User: An isoleucine sits midway between two cysteines in a loop of the DUF1450 domain-containing protein from a Bacillota bacterium. That protein is the target, and the binder is a 70-residue minibinder.

Target sequence: MEVLFCRENLAMMGREALEKLMQIDNSPLRIQEVKCIIACSECATHHIARFNGQLVVAETAAELVKEILTLAGLDKN

Starting binder: GPPPKMFRLIYVPDGSDEPDELYFGEPDIDTVEDAKAYYESHRAEFEKALKKNGVSDVDKVDIKFELVPN

Co-folded model of the target and the binder:
């Protein structure tokens, strides 16, 4: 399971979501930073990432983390 | 299940001697041919990304697509 972050988005919106995902012990998530993930409509104004190619857009870092964990099946139910 | 598929769009920015890369994918994009079709159907978003990343004339830029190996 791959999570791509955009370097420009991290610089503008903060690295909190990336750091929270990196703290998960024994996580199956492979986290990468790349130059651009082709989401220019959202890149400057929202927290964004791609999960297995799928664009995820959130208002906050906490919401971005929550949605990624839901998509990955790593959230607690 | 199979690993997720990601693609590079490879281009040369204006005034650069070296190629650069943009990354994308969707759950239903499996081949380079699919990636090309996705690019053509979503040109506006890709052209915004190219202009932001150093391309002044998106109609004249040479681009290539590669599957990102896992």
């Amino acid at each position: 399971m791959e999570v791509l972050f955009c370097r420009e988005n991290l610089a503008m919106m903060g690295r909190e979501a990336l750091e929270k995902l990196m703290q998960i012990d024994n996580s199956p998530l492979r986290i990468q930073e790349v130059k651009c993930i082709i989401a220019c409509s959202e890149c400057a104004t929202h927290h964004i990432a791609r999960f297995n190619g799928q664009l995820v857009v959130a208002e906050t870092a906490a919401e971005l983390v929550k949605e990624i964990l839901t998509l990955a099946g790593l959230d607690k139910n | 299940g199979p690993p997720p598929k990601m693609f590079r769009l490879i281009y040369v920015p204006d005034g650069s001697d070296e190629p650069d890369e943009l990354y994308f994918g969707e759950p239903d994009i499996d081949t380079v041919e699919d990636a090309k079709a996705y690019y053509e159907s979503h040109r506006a978003e890709f052209e915004k990304a190219l202009k932001k990343n150093g391309v002044s004339d998106v109609d004249k830029v040479d681009i290539k697509f590669e599957l990102v190996p896992n």

What is known about the pair?

Expert: The starting binder has no reliably predicted position on the target. All structures and outcomes here are computed predictions, untested by experiment. Every replacement is in the binder, and each variant is compared with the reference, the best design so far, initially the starting one.

User: What do F24L, E26D, A49H and K52W do?

Expert: The variant ranks lower. It shrinks side chains on the second strand and the following loop, and adds two rings to the helix. Neither design docks convincingly, so contacts cannot explain the drop.

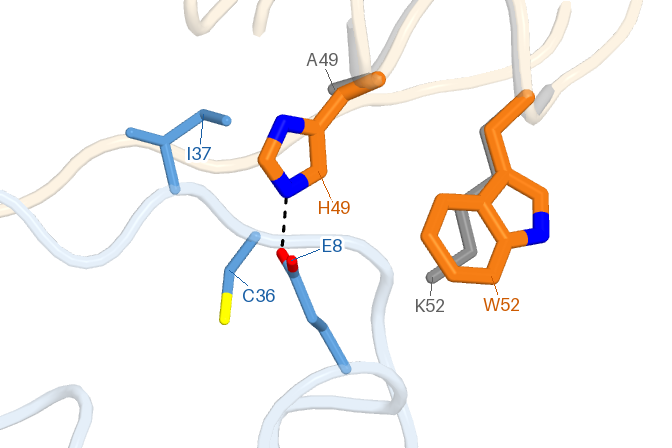
A49H and K52W near target E8, C36 and I37, with the old binder laid onto the new pose, old side chains gray, new ones orange and target residues blue. In every panel, a dashed line is a polar contact in that particular model; a bond that most other predictions lack is treated as absent in the text.

User: And G25H, E45F and K52F?

Expert: They bring a predicted loss. A loop glycine gains a side chain and two helix charges become aromatic, but the added hydrophobic surface yields no dependable interface.

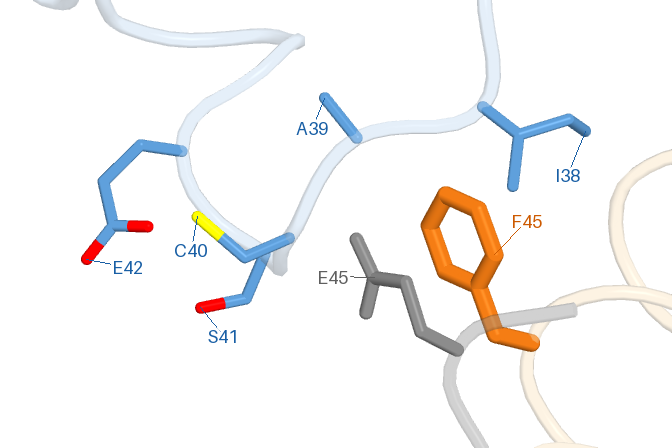
E45F beside target residues I38 to E42.

User: What about D20H, L22Y, F24L and E26K?

Expert: Computed binding goes down. Three replacements reshape the second strand and the fourth reverses a loop charge. The binder's placement stays uncertain, leaving the cause open.

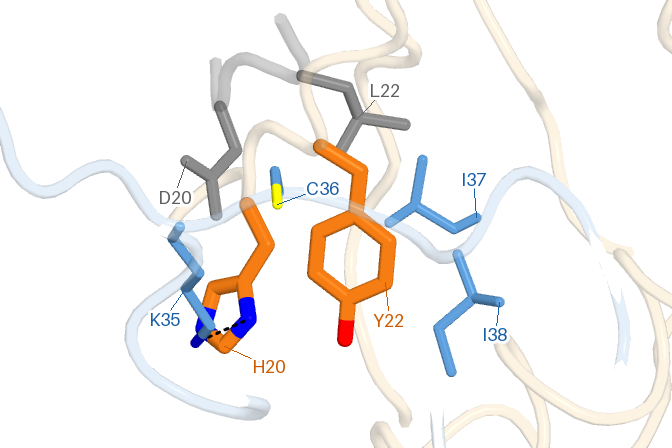
L22Y and D20H with target K35, C36, I37 and I38.

User: How do P4S, M6L and N53H fare?

Expert: The ranking is about level, and the reference stays. Contacts do emerge, however. In the binder's opening loop, S4 lies against target N52 and hydrogen-bonds to its backbone, while L6 meets target L4. On the helix, H53 touches target K35 and C36. A plausible set of contacts need not bring a predicted gain.

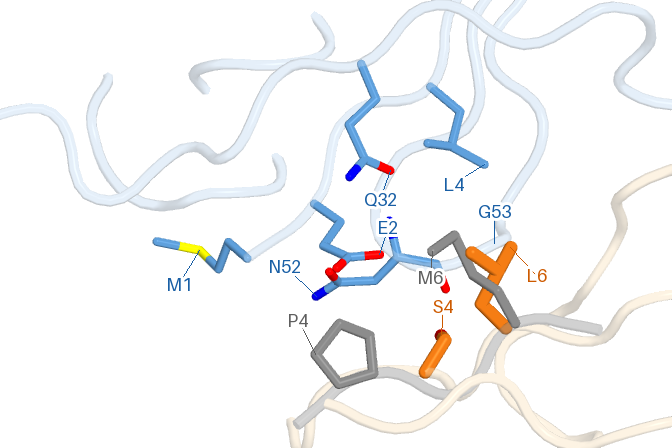
M6L and P4S with target residues including L4, N52 and G53.

User: What happens with L22Q, E45Q and F46L?

Expert: Predicted binding is weaker. The strand becomes more polar, and the helix loses a charge and an aromatic ring. There is no trustworthy complex in which to trace the effect.

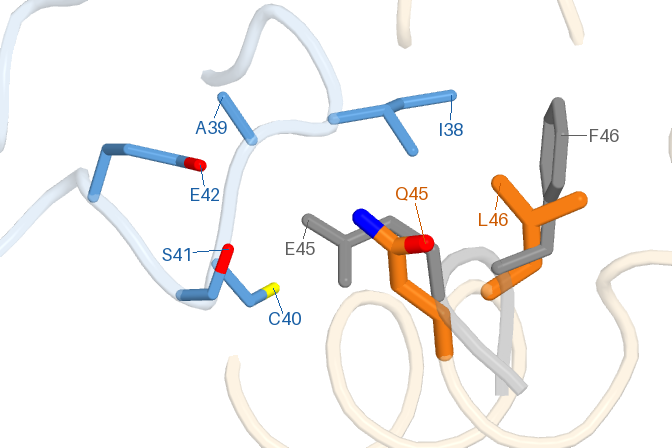
E45Q and F46L alongside target I38 to E42.

User: Suppose the replacements are Y23F, E26L and K52E.

Expert: That variant is inferior by the score. It removes a hydroxyl from the strand, makes the loop more hydrophobic and reverses a helix charge, without settling the binder on the target.

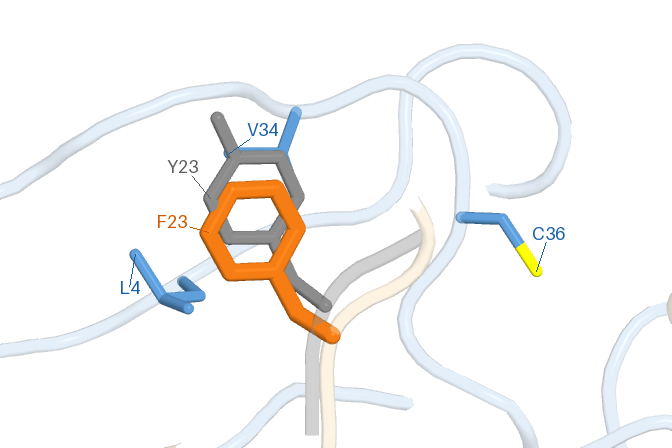
Y23F with target L4, V34 and C36.

User: And Y11E, E26F and F46V?

Expert: These rank lower. The first strand and the helix each lose an aromatic ring, and the loop gains one. The binder's own packing might suffer, but no reliable contacts support an explanation.

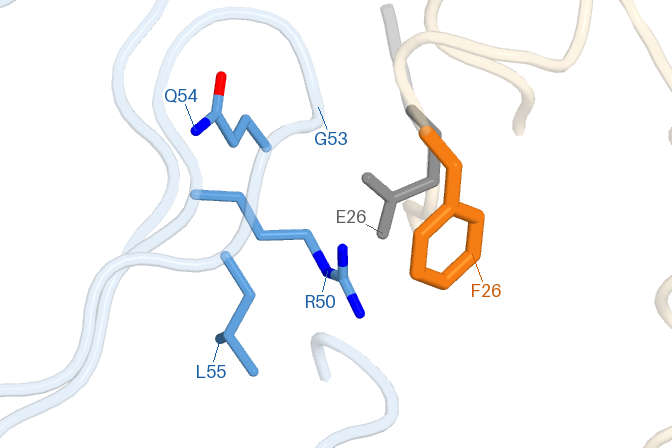
E26F near target R50, G53, Q54 and L55.

User: What comes of Y23L, F24M and K48F?

Expert: The result is a predicted loss. Two neighboring strand aromatics become nonaromatic, and a helix lysine becomes hydrophobic. The docking remains unresolved.

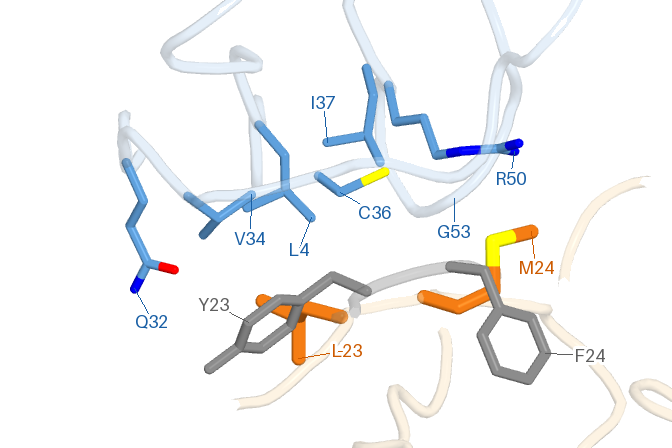
Y23L and F24M with target residues including L4, V34, C36 and I37.

User: How about P4Q, G25Q, P27S and K52Y?

Expert: Computed binding falls. Exchanging two prolines and a glycine alters which shapes the loops can adopt, and the helix loses a charge. With neither design firmly placed, the reason is unclear.

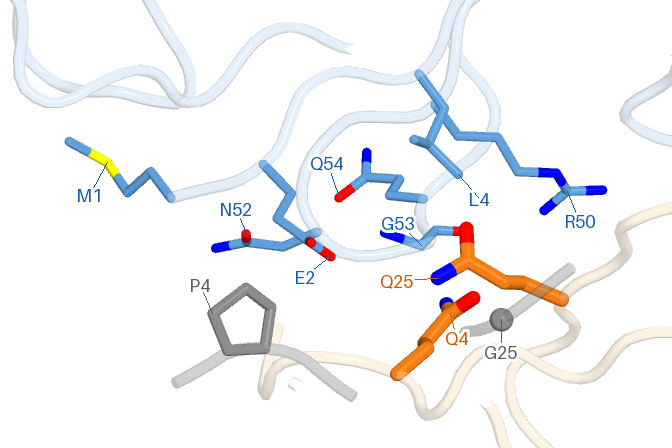
G25Q and P4Q with target residues including R50, N52, G53 and Q54.

User: What do P3L, M6L and K51R give?

Expert: They give a large predicted gain, and this variant becomes the reference. The binder now has a defined position. In its opening loop, L3 rests on target M1 and F51, and L6 on target L4, N52 and G53. Helix residue R51 makes no lasting contact with the target.

The leucines plausibly anchor the loop through hydrophobic packing. M6L also appeared in the level variant, though, so it does not guarantee a gain, and no replacement is tested alone.

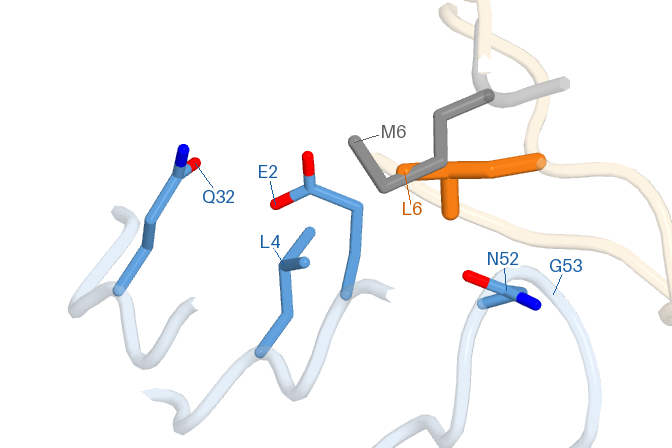
M6L with target E2, L4, Q32, N52 and G53.

User: On that reference, what about L22F, Y23W and F24Y?

Expert: Predicted binding is far weaker. These second-strand positions line the interface in the reference: L22 contacts target C36 and I38, and F24 also meets target I38. Binder Y23 lies against target L4, V34 and I37, and shares a backbone hydrogen bond with target C36. All three side chains grow, and the defined placement disappears, perhaps because the extra bulk keeps the backbones apart.

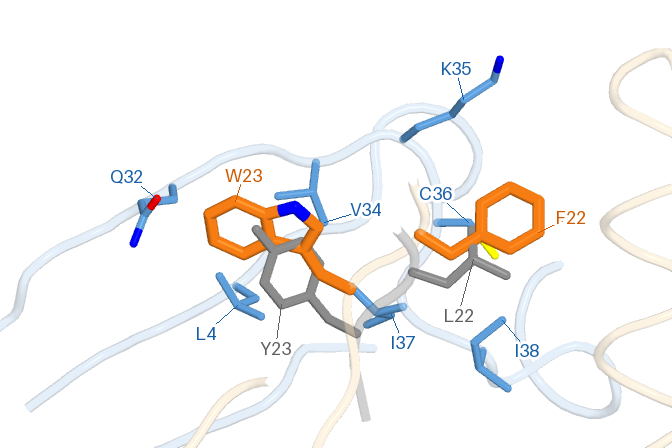
Y23W and L22F with target residues including L4, V34, C36 and I38.

User: And P4Q, K48V, K52M and N53M?

Expert: The variant ranks far lower. In the reference, loop residue P4 touches target F51 and Q54. Along the helix, K48 meets target C40, K52 forms a salt bridge with target E8, and N53 lies against target K35. The variant no longer docks reliably. Methionine cannot keep the salt bridge, which is one possible cause among the four changes.

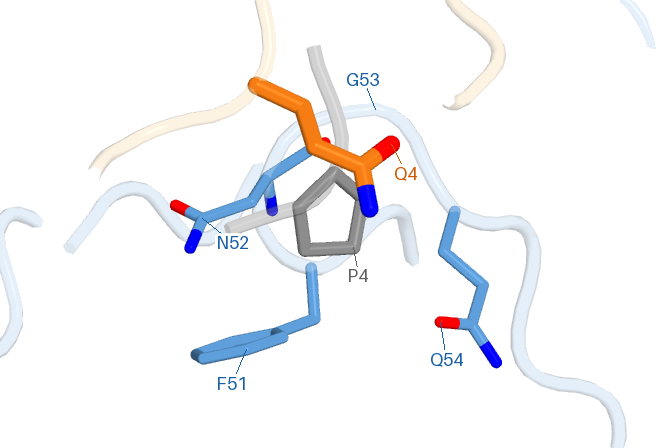
P4Q near target F51, N52, G53 and Q54.

User: What is the effect of L3N, L22M, K48M and N53V?

Expert: The variant is superior by the score and takes over as the reference. Its M22 keeps the contacts with target C36 and I38, M48 stays on target C40, and V53 stays on target K35. Flexible methionines may fit these nonpolar surfaces well, and valine may suit the carbon stretch of the target lysine.

Binder N3 only grazes target F51 and leaves target M1, so the leucine there is dispensable in this combination. Elsewhere, the backbone hydrogen bond with target G53 passes from binder G25 to P4, and binder Y23 loses contact with target I37. No single change can be credited.

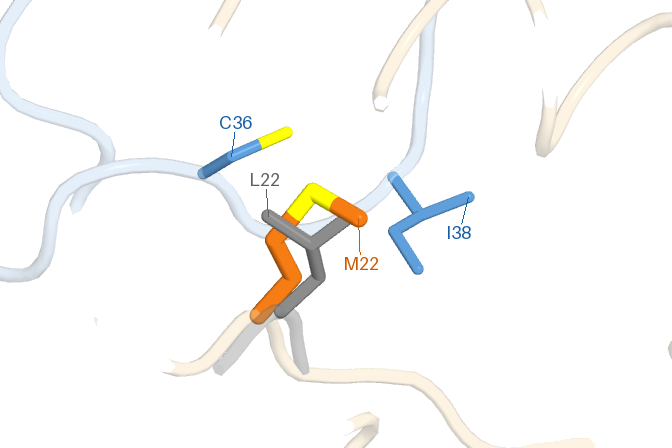
L22M with target C36 and I38.

User: What follows from P4S, L6Y, M48Y and V53A?

Expert: Computed binding drops sharply, and the binder's position becomes uncertain. In the reference, P4 bonds to the backbone of target G53 and lies against target G53 and Q54, while L6 fits among target E2, L4, N52 and G53. Serine may loosen that loop and tyrosine may crowd it. On the helix, Y48 adds bulk where methionine met target C40, and A53 offers less surface than valine did to target K35.

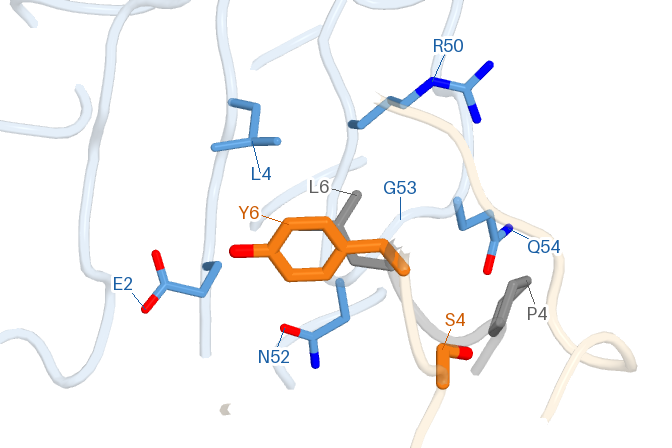
L6Y and P4S with target E2, L4, R50, N52, G53 and Q54.

User: And K5G, L9M, D20I and F46S?

Expert: This is a large predicted loss, with no dependable docking left. In the reference, loop residue K5 only brushes target G53, and first-strand L9 only brushes target I38. The other two do more: D20 forms a salt bridge with target K35, and helix residue F46 sits against target I38. Isoleucine removes the charge and serine removes the ring, so these are the likelier causes.

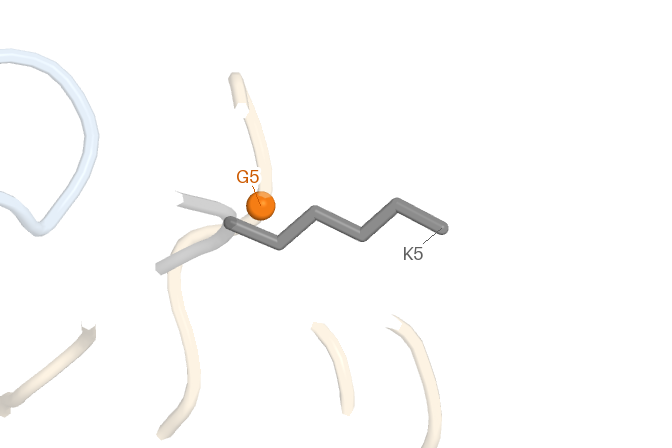
K5G, with no target residue close enough to be drawn.

User: What about K5P, D20E and E26H?

Expert: Predicted binding is stronger, and these replacements carry into the reference. Binder E20 keeps the salt bridge with target K35, though it loses the packing that aspartate had there. Binder P5 and H26, like their predecessors, scarcely reach target G53. The contacts do not really explain the gain; proline might stiffen the loop, or the longer acid might reach the lysine more easily.

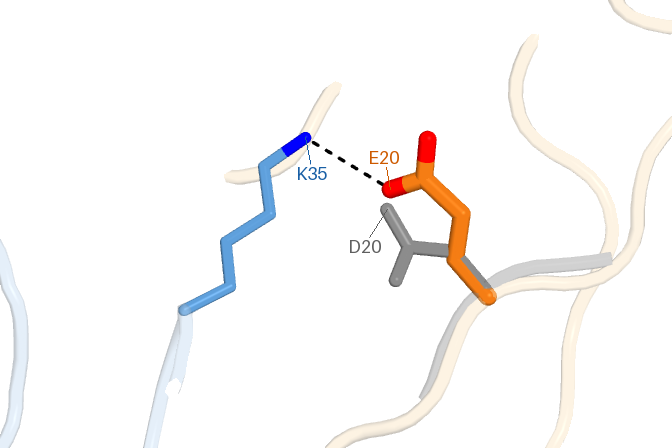
D20E with target K35.

User: How do P4H, P5T and G25W compare?

Expert: They rank far lower and leave the complex ill-defined. In the reference, P4 holds target G53 and Q54, P5 has only a glancing contact, and the backbone of G25 hydrogen-bonds to target R50. Removing both prolines probably frees the opening loop, while tryptophan may not fit where glycine approaches the target.

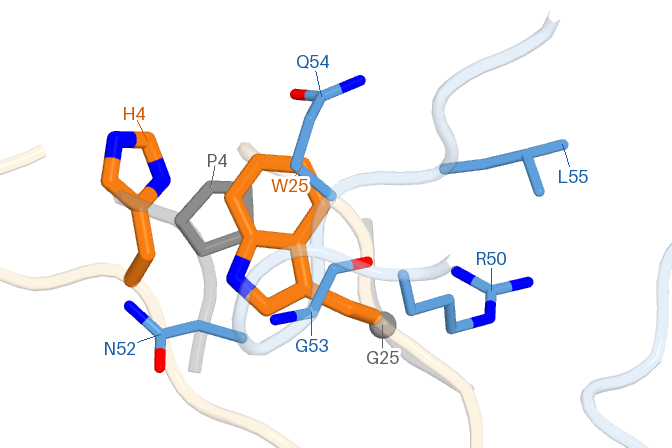
P4H and G25W near target R50, G53 and Q54, with the variant laid onto the earlier design's pose.

User: And L9Y, Y23F and A49R?

Expert: The variant is greatly inferior by the score and has no settled placement. In the reference, L9 is at the fringe of target I38 and helix residue A49 lies directly against it, so tyrosine and arginine may overfill that space. Phenylalanine could in principle keep the packing of binder Y23 on target L4 and V34 and its backbone bond to target C36. The cost of losing the hydroxyl cannot be separated out.

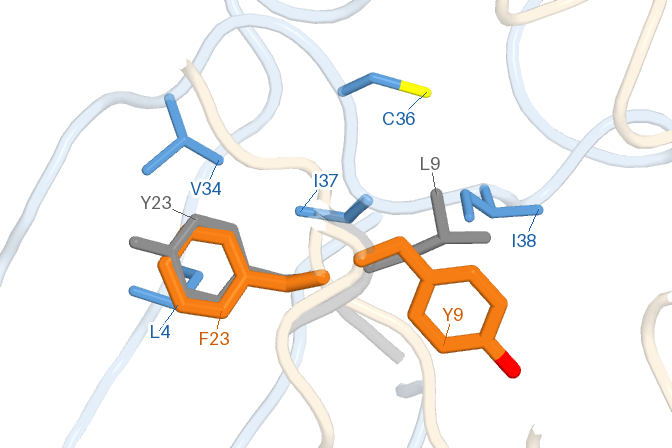
Y23F and L9Y with target L4, V34, C36, I37 and I38.

User: What do E20R, P27V and N70Q do?

Expert: Computed binding goes down steeply, and the docking becomes unreliable. In the reference, loop residues P27 and N70 just skim target Q54 and R30, respectively, whereas E20 pairs with target K35. Arginine puts a positive charge opposite that lysine, making repulsion the most natural inference.

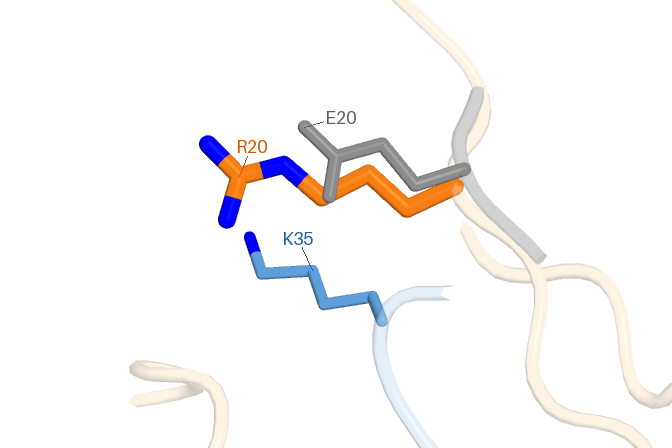
E20R near target K35, with the variant laid onto the earlier design's pose.

User: Which design comes out on top?

Expert: It is the reference completed by K5P, D20E and E26H. It ranks far above the start and has a confidently predicted interface.

Final binder: GPNPPLFRLIYVPDGSDEPEEMYFGHPDIDTVEDAKAYYESHRAEFEMALRKVGVSDVDKVDIKFELVPN

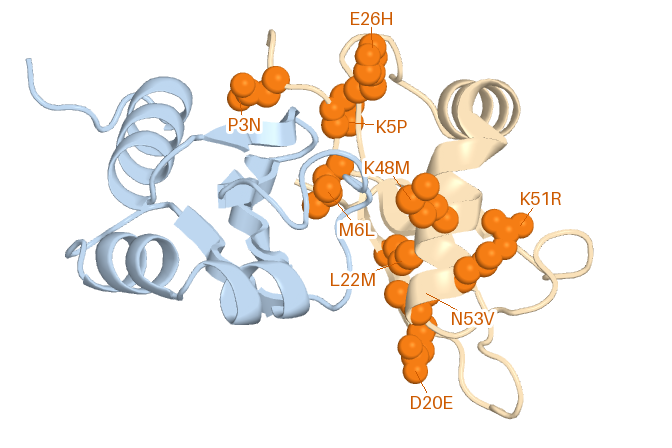
The whole final complex, with the target pale blue, the binder pale orange and side chains that differ from the start as orange spheres.

User: So what does this target want from a binder?

Expert: The predictions favor a close-fitting hydrophobic cover around target I38, supplied by binder M22, F24, F46 and the small A49. Binder Y23 pairs its backbone with target C36 and sets its ring against target L4 and V34. On the helix, nonpolar M48 and V53 meet target C40 and K35. Binder E45 hydrogen-bonds to the backbone of target C40, although it lies near the like charge of target E42.

In the loops, the favored arrangement has proline at binder position 4 against target G53 and Q54, leucine at 6 against target L4, and glycine at 25 bonding to target R50. Two salt bridges complete it: an acid at binder position 20 for target K35, and lysine at 52 for target E8.

Since the replacements come in groups, the cautions are inferences. The predictions argue against removing either salt bridge, replacing binder P4 or G25, stripping the ring from binder F46, and adding bulky side chains at binder positions 6, 22, 23, 48 or 49.